# Tuning a nanobody against a prophage protein

The surface covered by this nanobody, on a prophage protein from Enterobacterales, combined a helical stretch rich in acidic side chains, the edge of some strands, and loops bearing exposed leucines. All structures and binding effects described here were computed, not measured.

Target sequence: MSENNRMTNVPEFLGDLDAGVFMNKISAALNNVALGTDMNGGTGEVHLVFKFVQIDDGRLEVQHKLKMITPTKRGKKSEEDTTKTPMWVGKGGKMTLLPEDQGQLFGIDGSVDGKLKAVK

Starting nanobody: QVQLVESGGGSVQPGESLRLSCQASGRISRVYATAWYRQAPGKQRELVARISGSGYPTYGDSAWGRFTISRDNTRNTVYLQMTSLNVEDTAVYYCNGLFALPSDRSEIYDYWGRGTQVTVSS

Modelled complex:
């Protein structure tokens, strides 16, 4: 296995956004736009936009926009929604919900408080 | 306040199966991911399986083809079905959760259970 396996796994990345809510919204948008286009003709569109905003060293807020343009009997309907997910940037630019652990922190001591932190 | 409790560990013979359960309790606003890790004596903790909030599974090298992660949202529980177990699978298995809390929806926190022992011996 190559050390170059640092490429983004797109299904995993999309599934992490807004705890899976974004992916569910994409599914619904595709169905709705496809149905509207089939029923009314014309051109439908679904737009995905990802903005990357630094919020700390090695940490980004991924702002993910979903826009739908759906043909209607009278013209077109446009809807959009933006949600956000904080992510850490690892080597090579792969984003994760937690920082990559380059040396494992072993903190299990019988405590159940879950103090292995996302903050570095 | 948030707790993860593992169950289903035990001793089995090579070739047998076990099902581990991880139940989360406490106030959670979003479940971003739940995962199973394991640590054998003298070894580093390694990822076994991870399931995202969307239900997308990811497996570590040691688990592919033999283990299955799944989630039951009605019971707030994540399972690890382990089949074709061998002695190298002997380890403490830990549940890990990546959650947002109602008090701070802009942050993701990680939580760990205390672990459950799996022993495979003939």
């Amino acid at each position: 296995m190559s050390e170059n396996n640092r490429m983004t796994n797109v299904p995993e990345f999309l599934g992490d956004l807004d705890a899976g809510v974004f992916m569910n919204k994409i599914s619904a948008a595709l169905n709705n736009v496809a149905l509207g286009t089939d029923m009314n003709g014309g051109t439908g569109e679904v737009h995905l936009v990802f903005k990357f905003v630094q919020i700390d060293d090695g940490r980004l807020e991924v702002q993910h926009k979903l826009k739908m343009i759906t043909p209607t009997k009278r013209g077109k309907k446009s809807e959009e929604d933006t949600t956000k997910t904080p992510m850490w940037v690892g080597k090579g630019g792969k984003m994760t919900l937690l920082p990559e652990d380059q040396g494992q922190l072993f903190g299990i001591d019988g405590s159940v408080d879950g103090k292995l932190k996302a903050v570095k | 306040q948030v707790q993860l409790v593992e169950s289903g560990g035990g001793s089995v013979q090579p070739g047998e199966s076990l099902r581990l359960s991880c139940q989360a309790s406490g106030r959670i606003s979003r479940v971003y991911a739940t995962a199973w890790y394991r640590q054998a004596p003298g070894k580093q903790r390694e990822l076994v399986a991870r399931i995202s909030g969307s239900g997308y599974p990811t497996y570590g090298d040691s688990a592919w083809g033999r283990f299955t992660i799944s989630r039951d949202n009605t019971r707030n529980t994540v399972y690890l079905q382990m089949t074709s177990l061998n002695v190298e699978d002997t380890a403490v298995y830990y549940c890990n959760g990546l959650f947002a809390l109602p008090s701070d929806r802009s942050e993701i926190y990680d939580y760990w259970g205390r672990g459950t022992q799996v022993t495979v011996s003939s």

Numbering runs sequentially along each chain, without an antibody scheme. Each variant was built on the best design so far, called the parent sequence, and compared with it. Mutated residues always belong to the nanobody, and the residues they touch belong to the target.

1. The first variant put serine in place of Asp110, a CDR3 residue that lay against the target's Leu98. Predicted binding was greatly improved, and this became the parent sequence. In a shifted pose, Ser110 met Leu116 and formed a backbone-to-backbone hydrogen bond with Gly114, while the nanobody's Glu107 and Tyr109 reached the same target loop. Removing a charge from among leucines probably let CDR3 settle there.

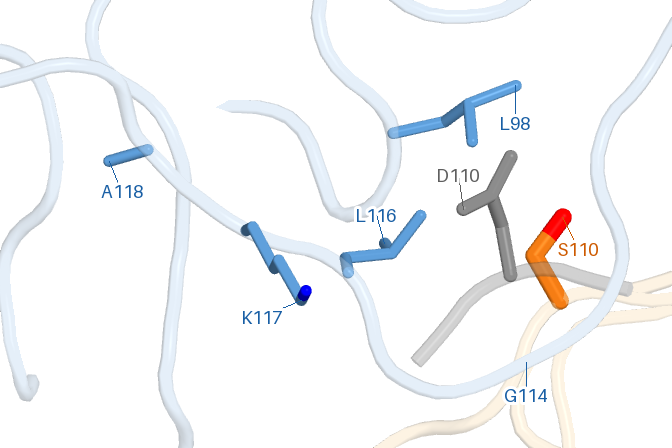
Serine (orange) in place of Asp110 (gray), with the target's Leu98, Gly114 and Leu116 among the residues in blue. The close-ups each come from a single predicted structure, whose polar contacts are dashed; some don't hold up in repeat predictions, and the text doesn't count them.

2. Isoleucine replaced Thr58, which hydrogen-bonded to Glu12 from CDR2, and arginine replaced Tyr109, which rested on Gly114 and Lys115. The variant ranked lower and was dropped. Ile58 still touched Glu12 but could not make the hydrogen bond. Arg109 turned to the backbone of Asp113 and left Lys115, the pose moved, and the nanobody's Glu107 lost its salt bridge to Arg59. Either mutation could have been responsible.

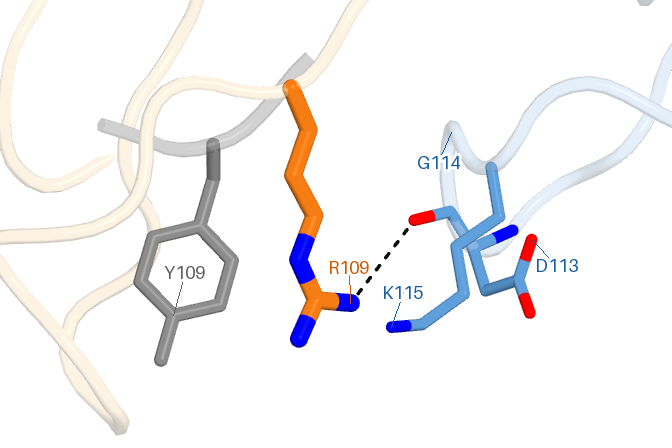
Arginine in place of Tyr109, beside the target's Asp113, Gly114 and Lys115.

3. Arg50 in CDR2 formed salt bridges with Glu12 and Asp16. Valine in its place was predicted to weaken binding sharply, so the arginine stayed. Val50 found the target's Leu98, but both bridges were gone, as was the one between the nanobody's Glu107 and Arg59. A short hydrocarbon was probably a poor substitute for a long polar side chain beside two acids.

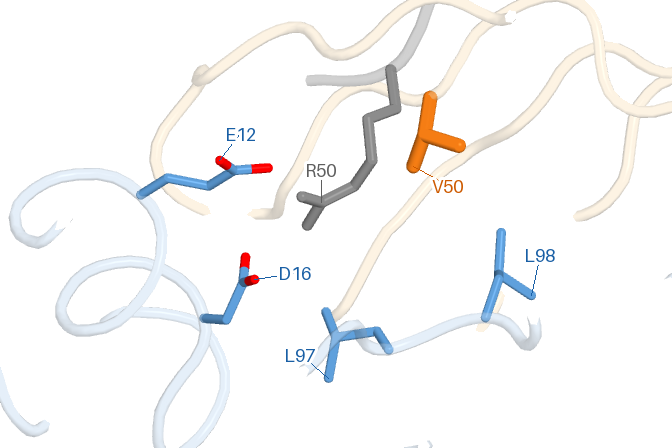
Valine in place of Arg50, with the target's Glu12, Asp16, Leu97 and Leu98.

4. Arginine was tried in place of Ser106, a CDR3 residue with no consistent target contact. Predicted binding was essentially unchanged, and the parent was kept. Arg106 only grazed Pro86, apparently without finding a partner for its charge.

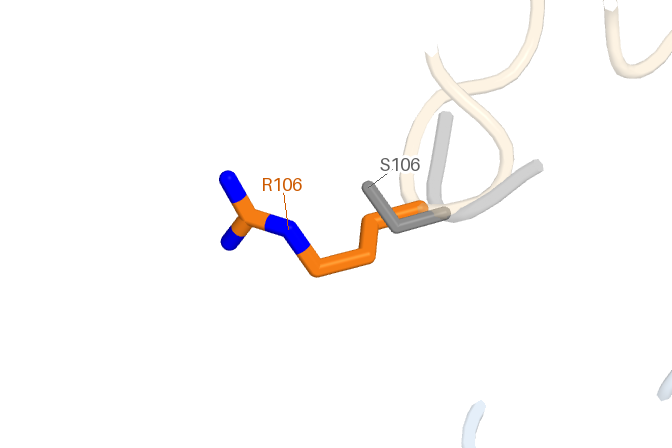
Arginine in place of Ser106, with no target residue near enough to be drawn.

5. This variant had tryptophan in place of Tyr32, which sat in CDR1 against Asp18, Ala19 and Leu97, and serine in place of Ile108, which lay on Pro86. The calculation disfavored it, and neither mutation was retained. Trp32 kept the tyrosine's partners and added Thr85, but Ser108 left Pro86, and the nanobody's Glu107 and Tyr109 lost contacts as the pose changed. A missing hydrophobic anchor could explain this, though so could the larger ring.

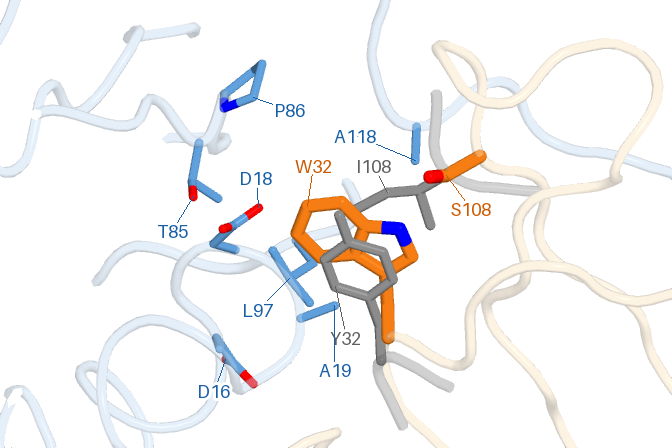
Tryptophan in place of Tyr32 and serine in place of Ile108, near the target's Asp18, Ala19, Thr85, Pro86 and Leu97.

6. Asparagine replaced Tyr56, a CDR2 residue that hydrogen-bonded to Asn9 and covered Pro11 and Glu12, while aspartate replaced Tyr109 over Gly114 and Lys115. Predicted binding was reduced, leaving the parent in place. Asn56 only brushed Glu12, Asp109 hardly reached Lys115, and the shifted nanobody lost both salt bridges from its Arg50. Trading two broad rings for short polar groups probably gave up too much contact surface.

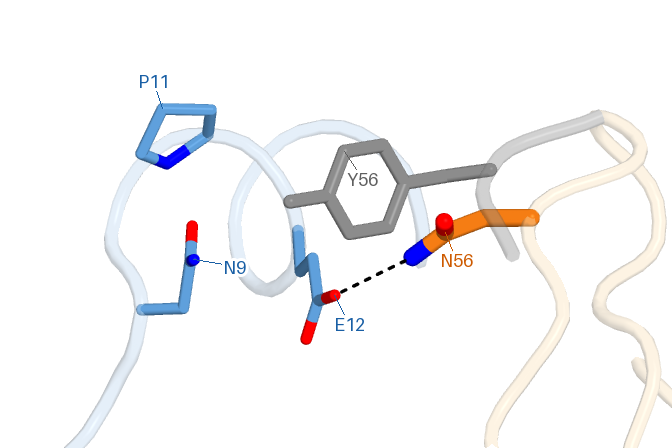
Asparagine in place of Tyr56, with the target's Asn9, Pro11 and Glu12.

7. Next came leucine in place of Tyr56, together with asparagine in place of Arg30, a CDR1 residue that touched Ala19 and held Asp18 by a salt bridge and a hydrogen bond to its backbone. The variant ranked about level with the parent and was not adopted. Asn30 kept only Ala19, and Leu56 kept Pro11 and Glu12. The lost polar bonds therefore seemed dispensable, unless the two mutations offset each other.

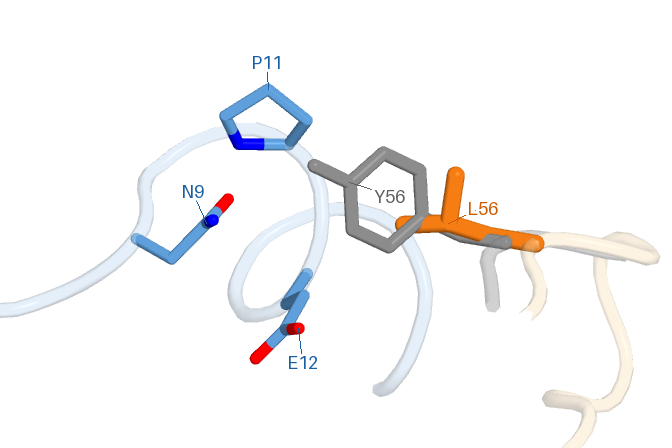
Leucine in place of Tyr56, with the target's Asn9, Pro11 and Glu12.

8. Aspartate went in for Arg30, the partner of Asp18, and arginine for the nanobody's Leu98, which nestled against the target's Leu97 and Leu98 from CDR3. The pair ranked far lower and was discarded. The complex could not be modelled reliably, so no new contacts could be read. An acid facing an acid and a charge among leucines were both plausible causes.

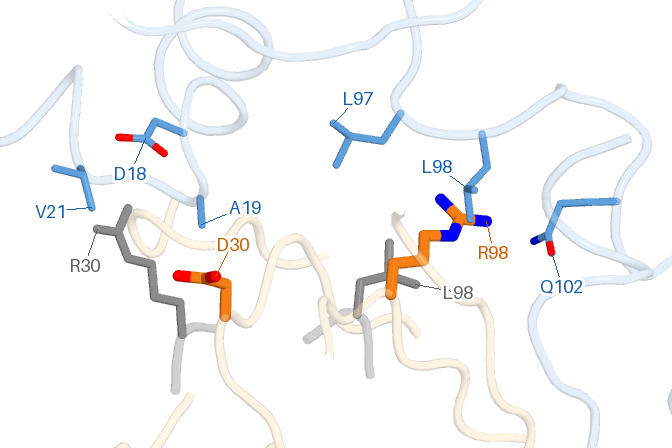
Arginine in place of Leu98 and aspartate in place of Arg30, with the target's Asp18, Ala19, Leu97 and Leu98.

9. Histidine took the place of Ser52, which made only glancing contact with Gly15 and Asp16 from CDR2. The mutation was expected to enhance affinity and joined the parent sequence. His52 lay against Asp16 and hydrogen-bonded to it, probably because it could span a gap that serine could not. The nanobody's Arg50 lost both salt bridges here, so those bridges alone may not explain the cost of valine at that position.

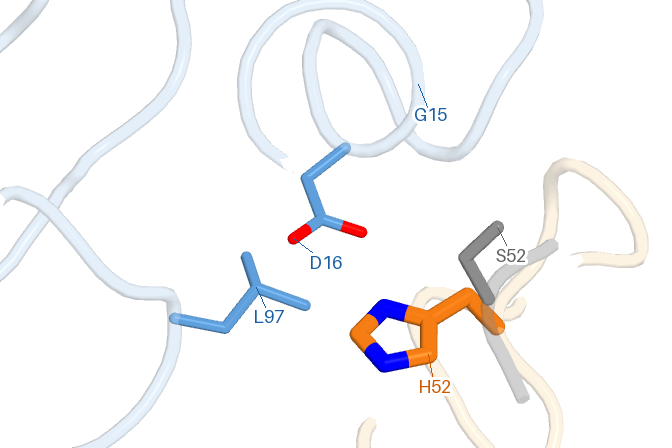
Histidine in place of Ser52, beside the target's Gly15, Asp16 and Leu97.

10. Leucine replaced Tyr32, by then touching Asp18, Ala19, Thr85 and Leu97, and arginine replaced Tyr111, a CDR3 residue resting on Asp113. Predicted binding was much reduced, and the parent stood. Arg111 gained a salt bridge to Asp113, but Leu32 retained only Ala19, and the nanobody's Glu107 lost Arg59 and Lys115. Leucine's shorter reach was a plausible cause, although it was not tested alone.

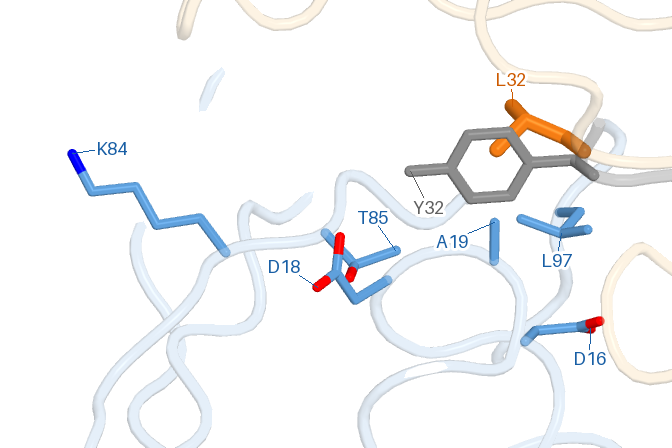
Leucine in place of Tyr32, with the target's Asp18, Ala19, Thr85 and Leu97.

11. Arginine in place of Ser106, which now skimmed Pro86, was tried again on the current parent. The calculation showed no clear preference, and the serine remained. This time Arg106 formed a salt bridge with Glu61 but also came close to Lys84, so attraction and repulsion may have cancelled.

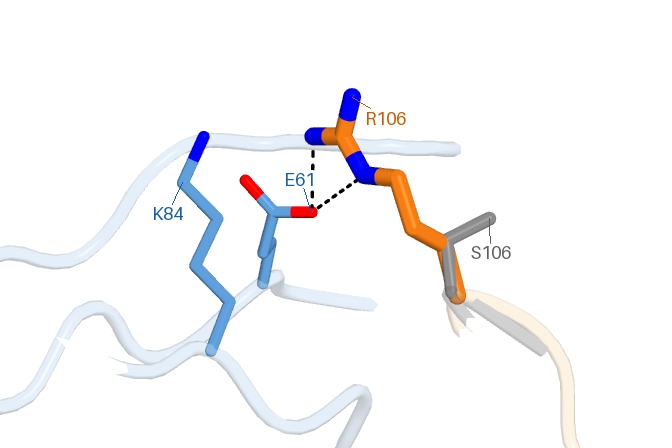
Arginine in place of Ser106, near the target's Glu61 and Lys84.

12. Leucine replaced Ile108, which touched Pro86 and Leu116 and shared a backbone hydrogen bond with the latter, and phenylalanine replaced Tyr109 on Gly114 and Lys115. Predicted binding stayed about the same, as did the parent sequence. Leu108 preserved the Pro86 contact and the backbone bond, and Phe109 kept both of the tyrosine's partners. The hydroxyl at position 109 appeared to add little.

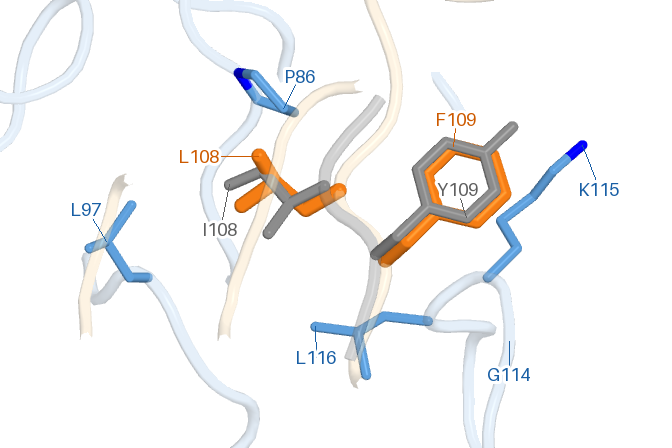
Leucine in place of Ile108 and phenylalanine in place of Tyr109, with the target's Pro86, Gly114, Lys115 and Leu116.

13. Serine in place of Tyr109 was the only mutation here, again at the contact with Gly114 and Lys115. It was strongly disfavored by the calculation and was set aside. Ser109 made no lasting contact, the pose shifted, and the nanobody's Tyr111 and Trp112 lost contacts too. Together with the arginine, aspartate and phenylalanine variants, this suggested that an aromatic ring held CDR3 against that target loop.

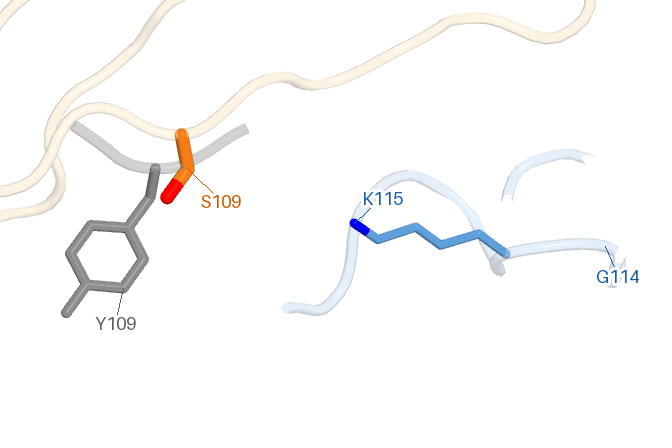
Serine in place of Tyr109, with the target's Gly114 and Lys115.

14. Histidine replaced Arg30, which bridged to Asp18 and touched Ala19 and Val21, and lysine replaced Ser110, whose backbone bonded to Gly114. The combination was predicted to weaken binding and went no further. His30 held only Ala19, while Lys110 kept the backbone bond and reached Leu116. A charge in these hydrophobic surroundings may have been costly, as with the original aspartate, but the lost salt bridge could also have contributed.

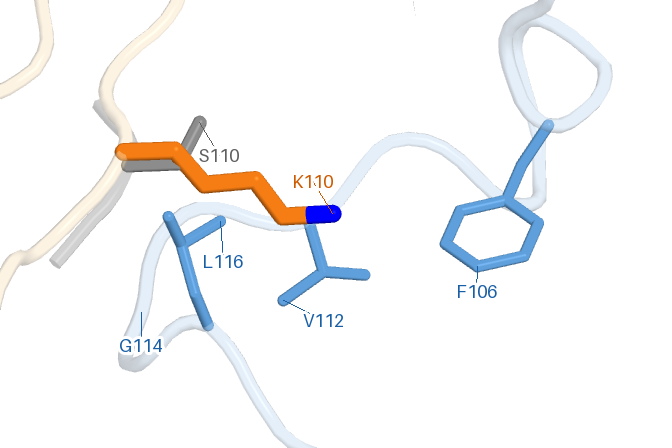
Lysine in place of Ser110, among the target's Phe106, Val112, Gly114 and Leu116.

15. Valine in place of Ser110, the backbone partner of Gly114, was combined with arginine in place of Ser106, at the fringe of Pro86. This variant ranked higher, and both mutations passed into the parent sequence. Val110 kept the backbone bond and fitted against Leu105 and Leu116, while Arg106 again sat by Glu61 and Lys84. Because arginine alone had made no clear difference on the same parent, valine's hydrophobic contacts were the likelier source of the gain.

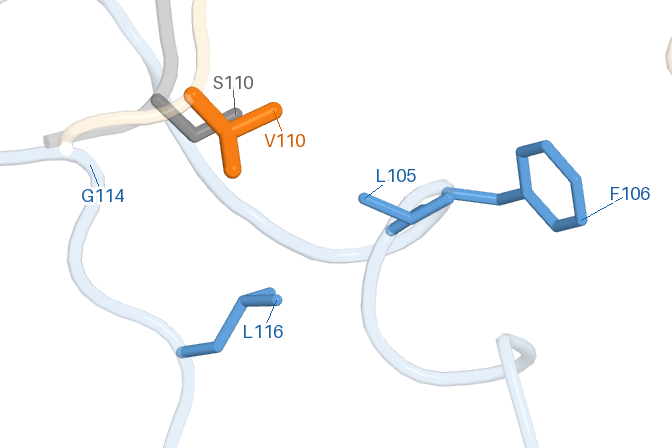
Valine in place of Ser110, with the target's Leu105, Phe106, Gly114 and Leu116.

16. Isoleucine was put in place of Tyr111, which had no persistent target contact in this parent. Expected affinity fell, so the tyrosine was kept. Ile111 made no stable contact either, but the pose moved, separating the nanobody's framework residues Arg45 and Trp112 from Phe106 and Leu105, respectively. Direct contacts at position 111 did not explain the result, and the tyrosine may have supported the shape of CDR3.

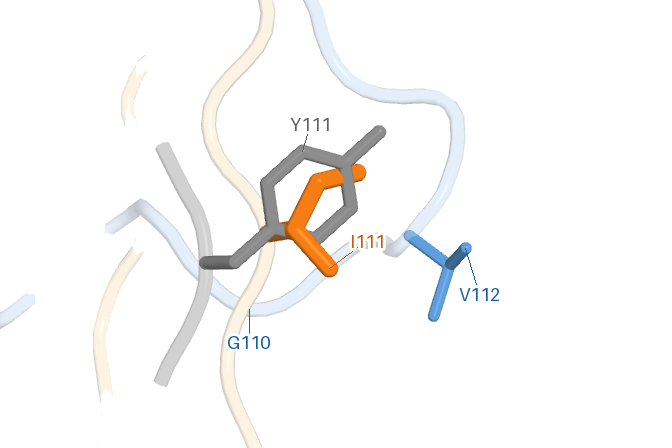
Isoleucine in place of Tyr111, near the target's Gly110 and Val112.

17. Proline replaced Ala33, a CDR1 residue lightly touching Leu97. The variant ranked far lower and was rejected. Pro33 sat more closely against Leu97, but the nanobody's Tyr32 lost Thr85, and its framework Tyr37 lost Gln102 and Phe106. Proline restricts the backbone and lacks an amide hydrogen, so it may have distorted the stretch that positions both tyrosines.

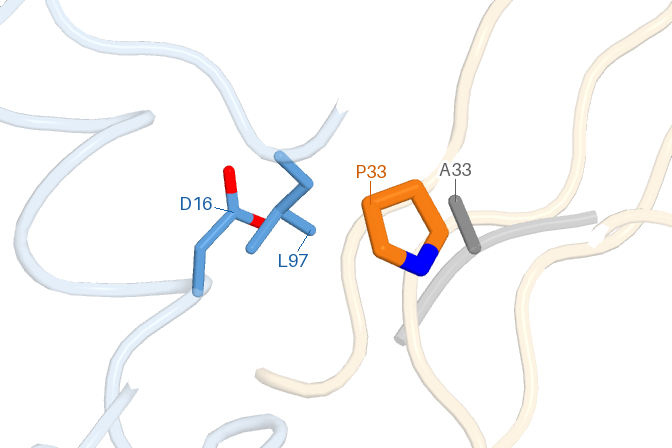
Proline in place of Ala33, with the target's Asp16 and Leu97.

18. Histidine was substituted for Tyr32, which spanned Asp18, Ala19, Thr85 and Leu97. Predicted binding was reduced, and the parent was retained. His32 kept Asp18 and Ala19 but reached neither Thr85 nor Leu97, and the nanobody's Tyr37 and Val110 each lost a hydrophobic contact. Like leucine, the smaller ring seemed unable to cover the whole site.

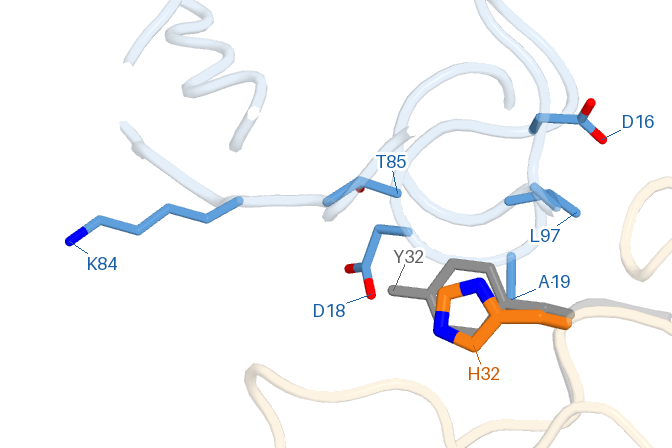
Histidine in place of Tyr32, with the target's Asp18, Ala19, Thr85 and Leu97.

The best design overall was variant 15, with histidine in place of Ser52, arginine in place of Ser106 and valine in place of Asp110. It ranked far higher than the starting nanobody, and its interface was modelled with confidence.

Final nanobody: QVQLVESGGGSVQPGESLRLSCQASGRISRVYATAWYRQAPGKQRELVARIHGSGYPTYGDSAWGRFTISRDNTRNTVYLQMTSLNVEDTAVYYCNGLFALPSDRREIYVYWGRGTQVTVSS

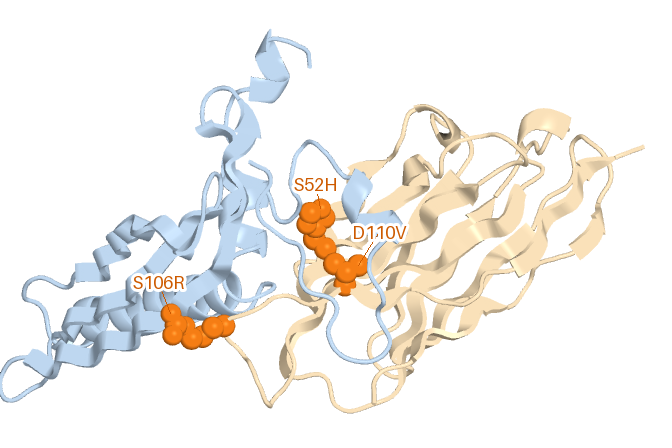
The final complex, with the target in pale blue, the nanobody in pale orange and the side chains that differ from the start as orange spheres.

Against this target, the predictions favored a CDR3 lying along the loop from Gly114 to Leu116. That meant an aromatic ring at nanobody position 109 and a small, uncharged, preferably hydrophobic residue at 110, beside the target's Leu105 and Leu116. In the best model, the nanobody's Ile108 covered Pro86, its Leu98 met the target's leucine pair, its Glu107 paired with Arg59, and its framework Tyr37, Arg45 and Trp112 gathered around Phe106.

Near the acidic stretch, the predictions favored tyrosine at position 32 to reach from Asp18 to Leu97, histidine at 52 to bond with Asp16, and arginine over valine at 50. Positions 30, 56 and 106 looked more tolerant, and a new salt bridge did not by itself improve predicted binding. The changes to avoid were a charge at 110, a small polar residue at 109, a smaller side chain at 32, proline at 33 and isoleucine at 111, along with the pairing of aspartate at 30 with arginine at 98.